# Side-chain changes in a minibinder against a Pseudomonas AraC-type domain

The target is a Pseudomonas protein containing an AraC-type arabinose-binding/dimerisation domain. Its site combines a strand available for backbone pairing, a neighbouring helical surface of nonpolar and charged residues, and a cluster of histidines.

Target sequence: MPVHRHDRFFQVHYVKSGTVRVYLDDQQYVESGPMFFLTPPTVPHSFVTEADSDGHVLTVRQQLVWLLIEADSSLAPAGAQLPAACVALAHLGLEYAGEVRRLDYLFEELSEEVVSDRPGRSAALDSLTRLIMISL

Starting binder, 64 residues long: MKTEEEQVEEAIELYEKAIEEDPDIILPFYRDGIYVLGVMDKDGNVYESPFRTTDEEVLAYLFN

Modelled complex:
């Protein structure tokens, strides 16, 4: 996949399993799931996953990200945009195992809501997206 | 009953319409042997389009 960028969207790439090679803002990473990487608007990126990879790409309109920042300054101090990042969750210590399980759960619930036919699906997707953004 | 080609066409149509209308959320994912493209537009309407494919170009386009 060629290097590209998105002008209006923030992305969270969550790779549950499998190996991924990531080019992100002039750096390269090779990581195995569970991992995530963040591609803020305008940041050049590309990635290649192995054939059996399991993952999600959460693409969010940047205006929604800014509303989250206004509600919780811990996400980005002084009104700054969330930075590009690549986090190998498998390399975190055991004290982070609960946080890793929570993030995995949130992505699983997000996909479940997309395919559900229940009232309130849009509110659930919005709430789950906000929780994912806070947990990064 | 839709063919795999028809499923991919529908997913691409949903994706292309979505990016033209500035949606709140686009969420492609893989689950239980099936790909799904999810979209939530600015009005809160949610759409999903399941598809199966081995075409790497389709996957790169939708998971960009």
């Amino acid at each position: 996949m060629p290097v590209h960028r998105h002008d209006r969207f923030f992305q969270v790439h969550y790779v549950k399993s499998g190996t991924v090679r990531v080019y992100l803002d002039d750096q390269q990473y090779v990581e195995s799931g569970p991992m995530f990487f963040l591609t803020p608007p305008t940041v050049p990126h590309s990635f290649v996953t192995e054939a059996d990879s399991d993952g999600h790409v959460l693409t969010v309109r940047q205006q929604l990200v800014w509303l989250l920042i206004e509600a919780d300054s811990s996400l980005a101090p002084a009104g700054a945009q969330l930075p590009a990042a690549c986090v190998a969750l498998a390399h975190l210590g055991l004290e982070y195992a609960g946080e890793v399980r929570r993030l995995d759960y949130l992505f699983e619930e997000l996909s479940e809501e997309v395919v559900s036919d229940r009232p309130g699906r849009s509110a659930a997707l919005d709430s789950l997206t906000r929780l994912i953004m806070i947990s990064l | 009953m839709k063919t795999e080609e028809e499923q991919v066409e529908e997913a691409i149509e949903l994706y292309e319409k979505a990016i033209e209308e500035d949606p709140d959320i686009i969420l492609p994912f893989y689950r239980d042997g099936i790909y799904v493209l999810g979209v939530m537009d600015k009005d809160g309407n949610v759409y999903e389009s399941p598809f199966r494919t081995t075409d790497e170009e389709v996957l790169a386009y939708l998971f960009n």

At the start, the binder's first strand, D24 to R31, pairs with the target strand running from G55 to R61. Its second strand meets the target's helices, and its C-terminus reaches the histidines. All structures and outcomes here are computed predictions, and none has been measured in an experiment. Each candidate adds one binder mutation to the incumbent, the best design so far.

Candidate 1. Predicted binding with F29V worsens sharply. In the first strand, F29 rests against target H56, S111 and V114, bridging strand and helix. With valine the binder cannot be placed confidently, so its new contacts are unknown. The short side chain probably cannot fill the ring's space, and F29 stays.

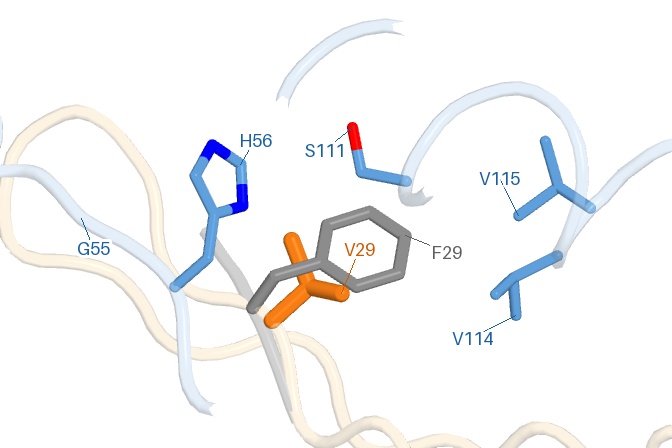
F29V near target G55, H56, S111, V114 and V115, with the old side chain gray, the new one orange and target residues blue. Dashes in these pictures mark polar contacts in a single prediction; some don't hold up in repeat predictions, and the text doesn't count them.

Candidate 2. In terms of predicted binding, P28I makes the binder superior to the incumbent. Both residues form a backbone hydrogen bond with target V57, but proline lacks an amide hydrogen, so isoleucine plausibly suits a paired strand better. Binder L27 gains packing against target H56 and V114, although position 28 loses its packing against V57 and binder R31 its salt bridge to target E112. P28I is carried forward.

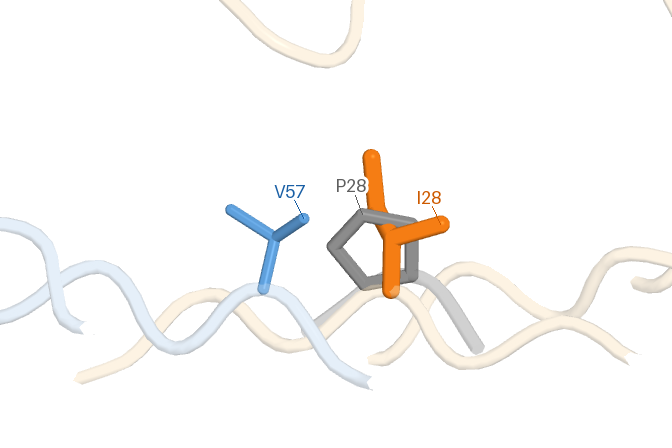
P28I beside target V57.

Candidate 3. E48A is likely neutral for binding, relative to the incumbent. The second-strand glutamate leans on target V115, whereas alanine only grazes V114. A charged side chain against a nonpolar one may have contributed little. The incumbent stands.

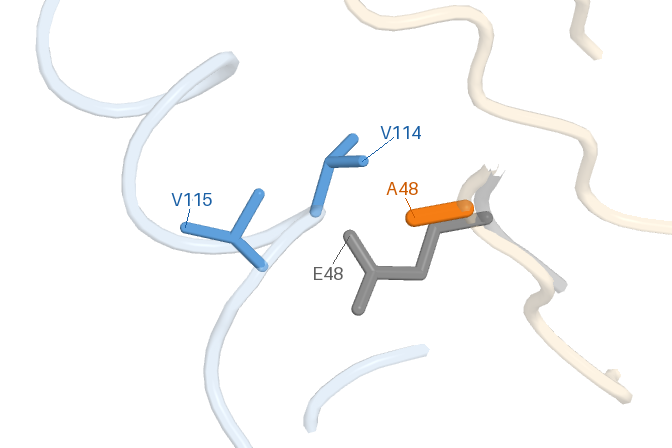
E48A with target V114 and V115.

Candidate 4. M40K improves modelled binding. The second-strand methionine lies against target S122 and D126. Lysine keeps both contacts, reaches target L125 and forms a salt bridge with D126. Its long carbon chain seems to replace methionine's packing while its charged tip complements the acid. M40K is kept.

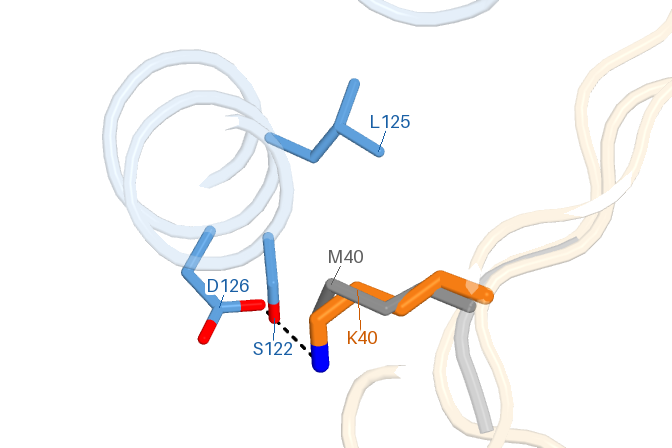
M40K with target S122, L125 and D126.

Candidate 5. The N64H form of the binder is expected to grip the target about as tightly. The terminal asparagine has a backbone hydrogen bond to target H6, while histidine instead sits against H4. This looks like an even trade, and N64 remains.

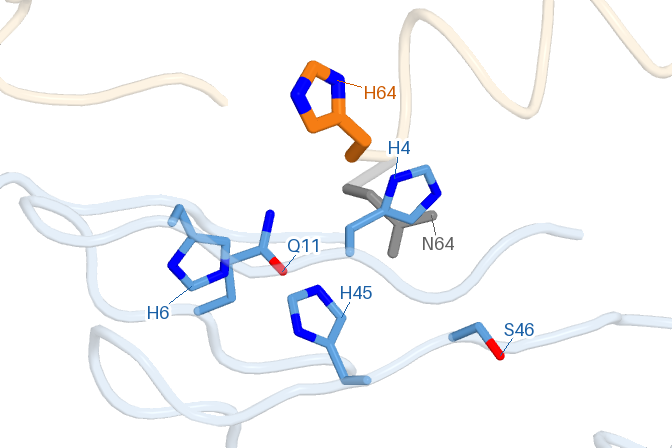
N64H among target H4, H6, Q11, H45 and S46.

Candidate 6. Computed binding with V46P falls steeply. In the second strand, valine touches target R121, S122 and L125 and makes a backbone hydrogen bond to R121. Proline retains only the packing against R121, and binder F29 loses target V114. The rigid ring may distort the strand as well as covering less surface. V46 stays.

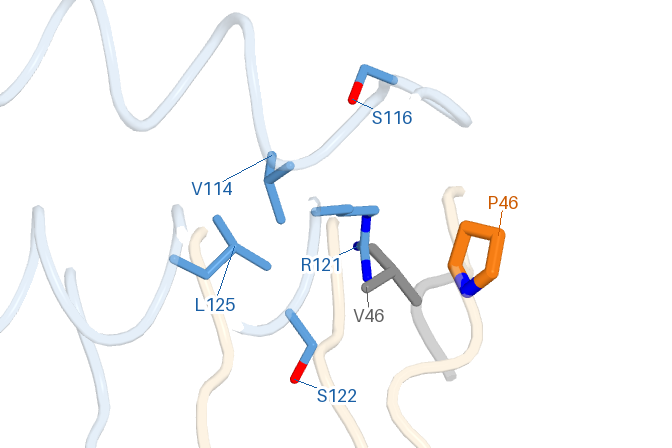
V46P near target V114, S116, R121, S122 and L125.

Candidate 7. For binding the target, D32N presumably leaves the binder on par with the incumbent. Either loop residue pairs its backbone with target S53, which may matter more than the charge. Asparagine adds a backbone hydrogen bond to target D54, while binder N64 loses its bond to target H6. The mutation is not adopted.

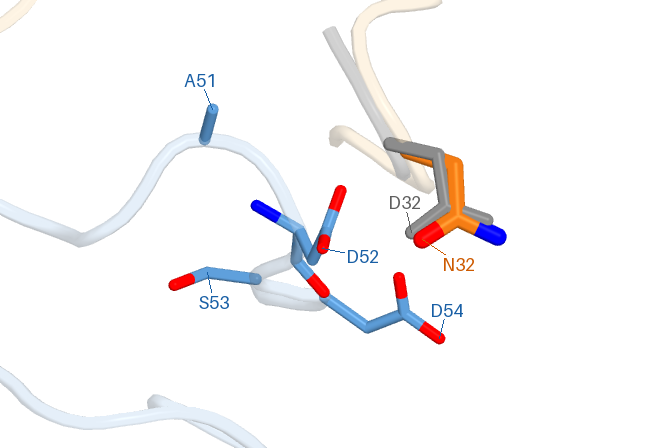
D32N alongside target A51, D52, S53 and D54.

Candidate 8. I19Q is likely to make little difference to binding. Isoleucine in the first helix contacts target R5 and F9, whereas glutamine merely brushes F9. That packing therefore appears dispensable, though the incumbent keeps I19.

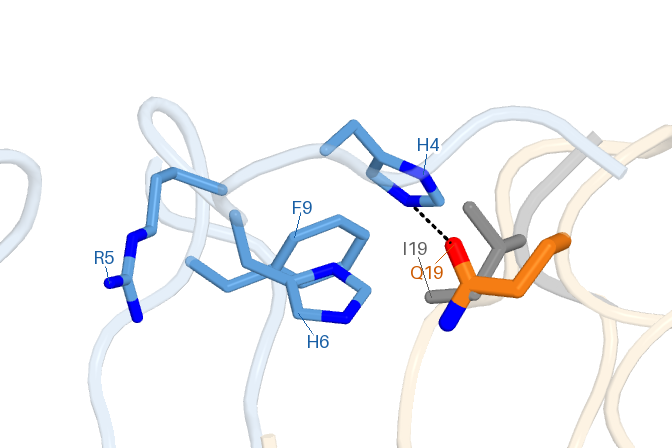
I19Q with target H4, R5, H6 and F9.

Candidate 9. Y30R has no clear effect on predicted binding. The first-strand tyrosine lies along target S53 to H56. Arginine preserves the backbone pairing with target G55, forms a salt bridge with D54 and hydrogen bonds to the backbone of D52 and S53. These polar contacts may simply offset the lost ring packing. The incumbent is unchanged.

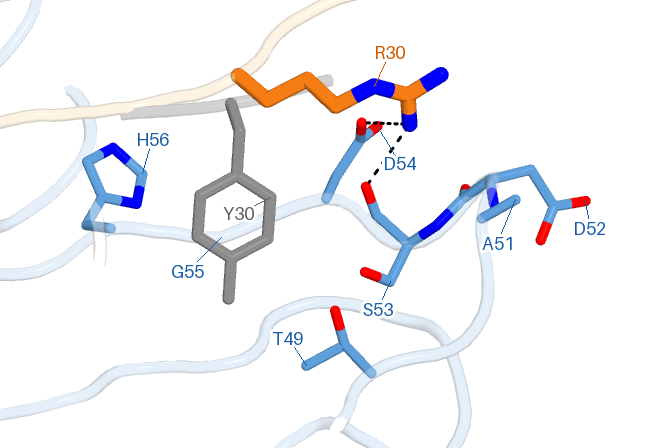
Y30R beside target T49 and A51 through H56.

Candidate 10. The I25Q form is predicted to grip the target far less tightly. The first-strand isoleucine makes a nonpolar contact with target L125. Glutamine gives this up and hydrogen bonds to target D126 and T129. Polar groups must shed water to make such bonds, so they probably fail to repay the lost hydrophobic packing. I25 is retained.

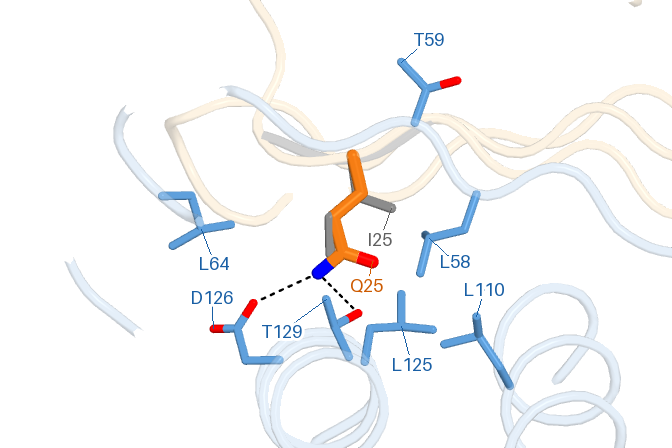
I25Q among target L58, T59, L64, L110, L125, D126 and T129.

Candidate 11. Modelled binding with L27D holds. The first-strand leucine nestles among target H56, L58, L110, S111 and V114. Aspartate keeps H56 and L110 and adds a hydrogen bond to H56. A charge in such nonpolar surroundings is usually costly, and the contacts do not fully explain the tolerance. L27 stays.

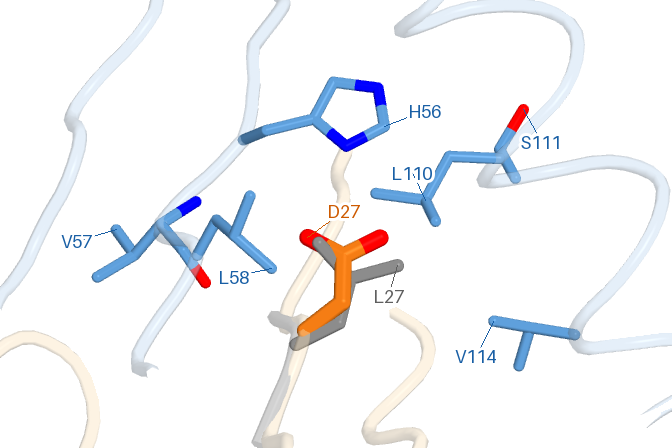
L27D with target H56, V57, L58, L110, S111 and V114.

Candidate 12. G33A presumably leaves the binder level with the incumbent in binding. This loop glycine only skims target A51, and alanine has no lasting contact, so the added methyl group seems to fall outside the interface. It is not carried forward.

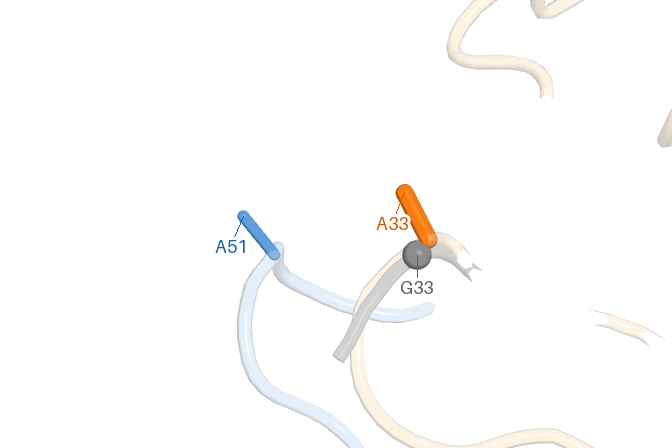
G33A near target A51.

Candidate 13. Y30W is likely beneficial for binding, relative to the incumbent. Like tyrosine, tryptophan lies against target D54, G55 and H56 and pairs with the G55 backbone. It also reaches target F47 and V57 and hydrogen bonds to S53. Since arginine only matches tyrosine here, the gain plausibly comes from the larger ring's extra nonpolar contact. Y30W joins the incumbent.

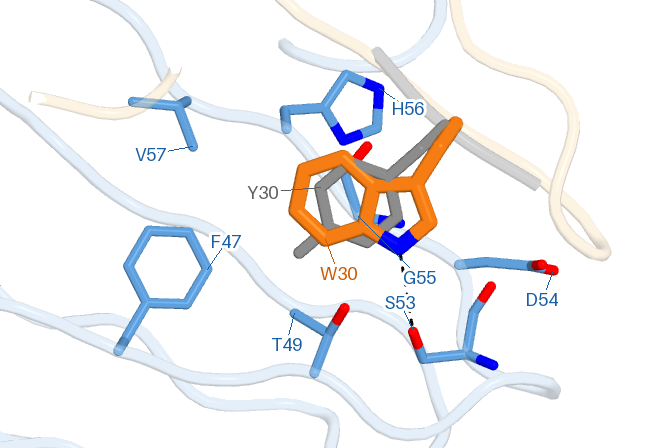
Y30W with target F47, T49 and S53 through V57.

Candidate 14. P23A leaves computed binding essentially unchanged. Just before the first strand, proline sits against target F9, while alanine makes only glancing contact with F9 and R61. As with binder I19, packing against target F9 appears to count for little. P23 remains.

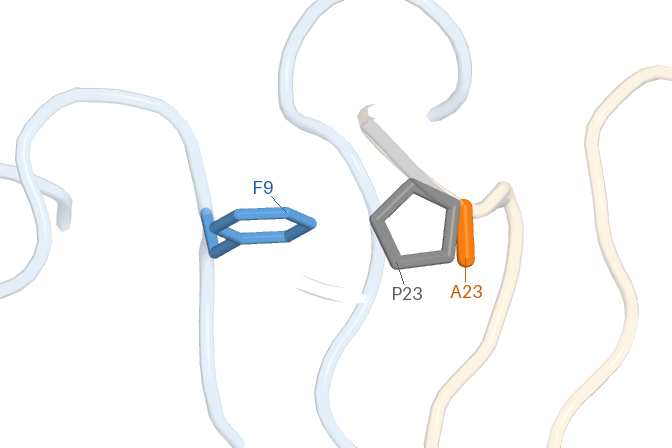
P23A beside target F9.

Candidate 15. The G44P form is expected to hold the target much more loosely. The second-strand glycine scarcely meets target S122. Proline contacts target V115, S116, D117 and R121 in a shifted pose, and binder D32 loses its backbone pairing with target S53. Despite the added contacts, proline may forbid a backbone shape that glycine allows. G44 stays.

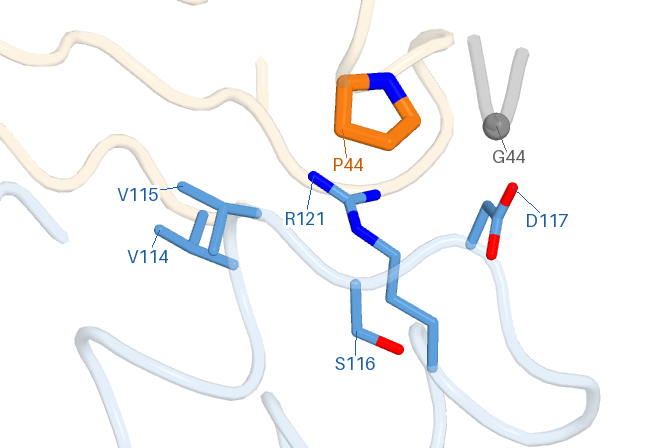
G44P near target V114, V115, S116, D117 and R121, with the old binder laid onto the new pose.

Candidate 16. Predicted binding with F63L improves. At the end of the second helix, both side chains contact target F47 and V57, but the backbone hydrogen bond moves from target Q11 to H13. Binder N64 exchanges its hydrogen bond to target H45 for a backbone-mediated one and also bonds to the F47 backbone. The smaller leucine may let the terminus settle more favorably. F63L is kept.

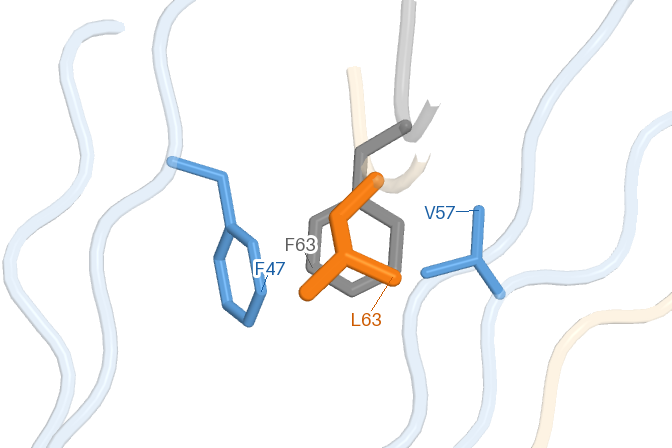
F63L with target F47 and V57.

The best design overall combines P28I, M40K, Y30W and F63L. It is predicted to bind far better than the starting design, and its interface is modelled with confidence.

Final sequence: MKTEEEQVEEAIELYEKAIEEDPDIILIFWRDGIYVLGVKDKDGNVYESPFRTTDEEVLAYLLN

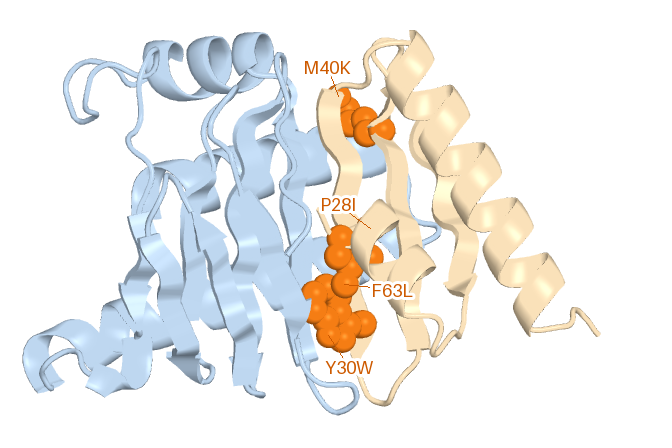
The whole final complex, with the target pale blue, the binder pale orange and side chains that differ from the start as orange spheres.

The predictions favor a binder that pairs backbone to backbone with target G55 to R61 through its positions 24, 26, 28 and 30, with isoleucine preferred to proline at 28. Along this strand they favor a hydrophobic residue at 25 against target L125, phenylalanine at 29 between target H56 and V114, and a large aromatic at 30 reaching target F47 and V57. Beyond it, they favor lysine at binder position 40 opposite target D126, valine at 46 against the helical surface, and leucine at 63 near the histidine cluster.

The changes to avoid are shrinking binder F29 to valine, replacing I25 with polar glutamine, and putting proline in the second strand at 44 or 46. Binder positions 19, 23, 27, 32, 33, 48 and 64 each tolerate the one substitution tried, without predicted gain. Extra contacts alone are a poor guide: the predictions favor those that leave the strand pairing and the main nonpolar packing intact.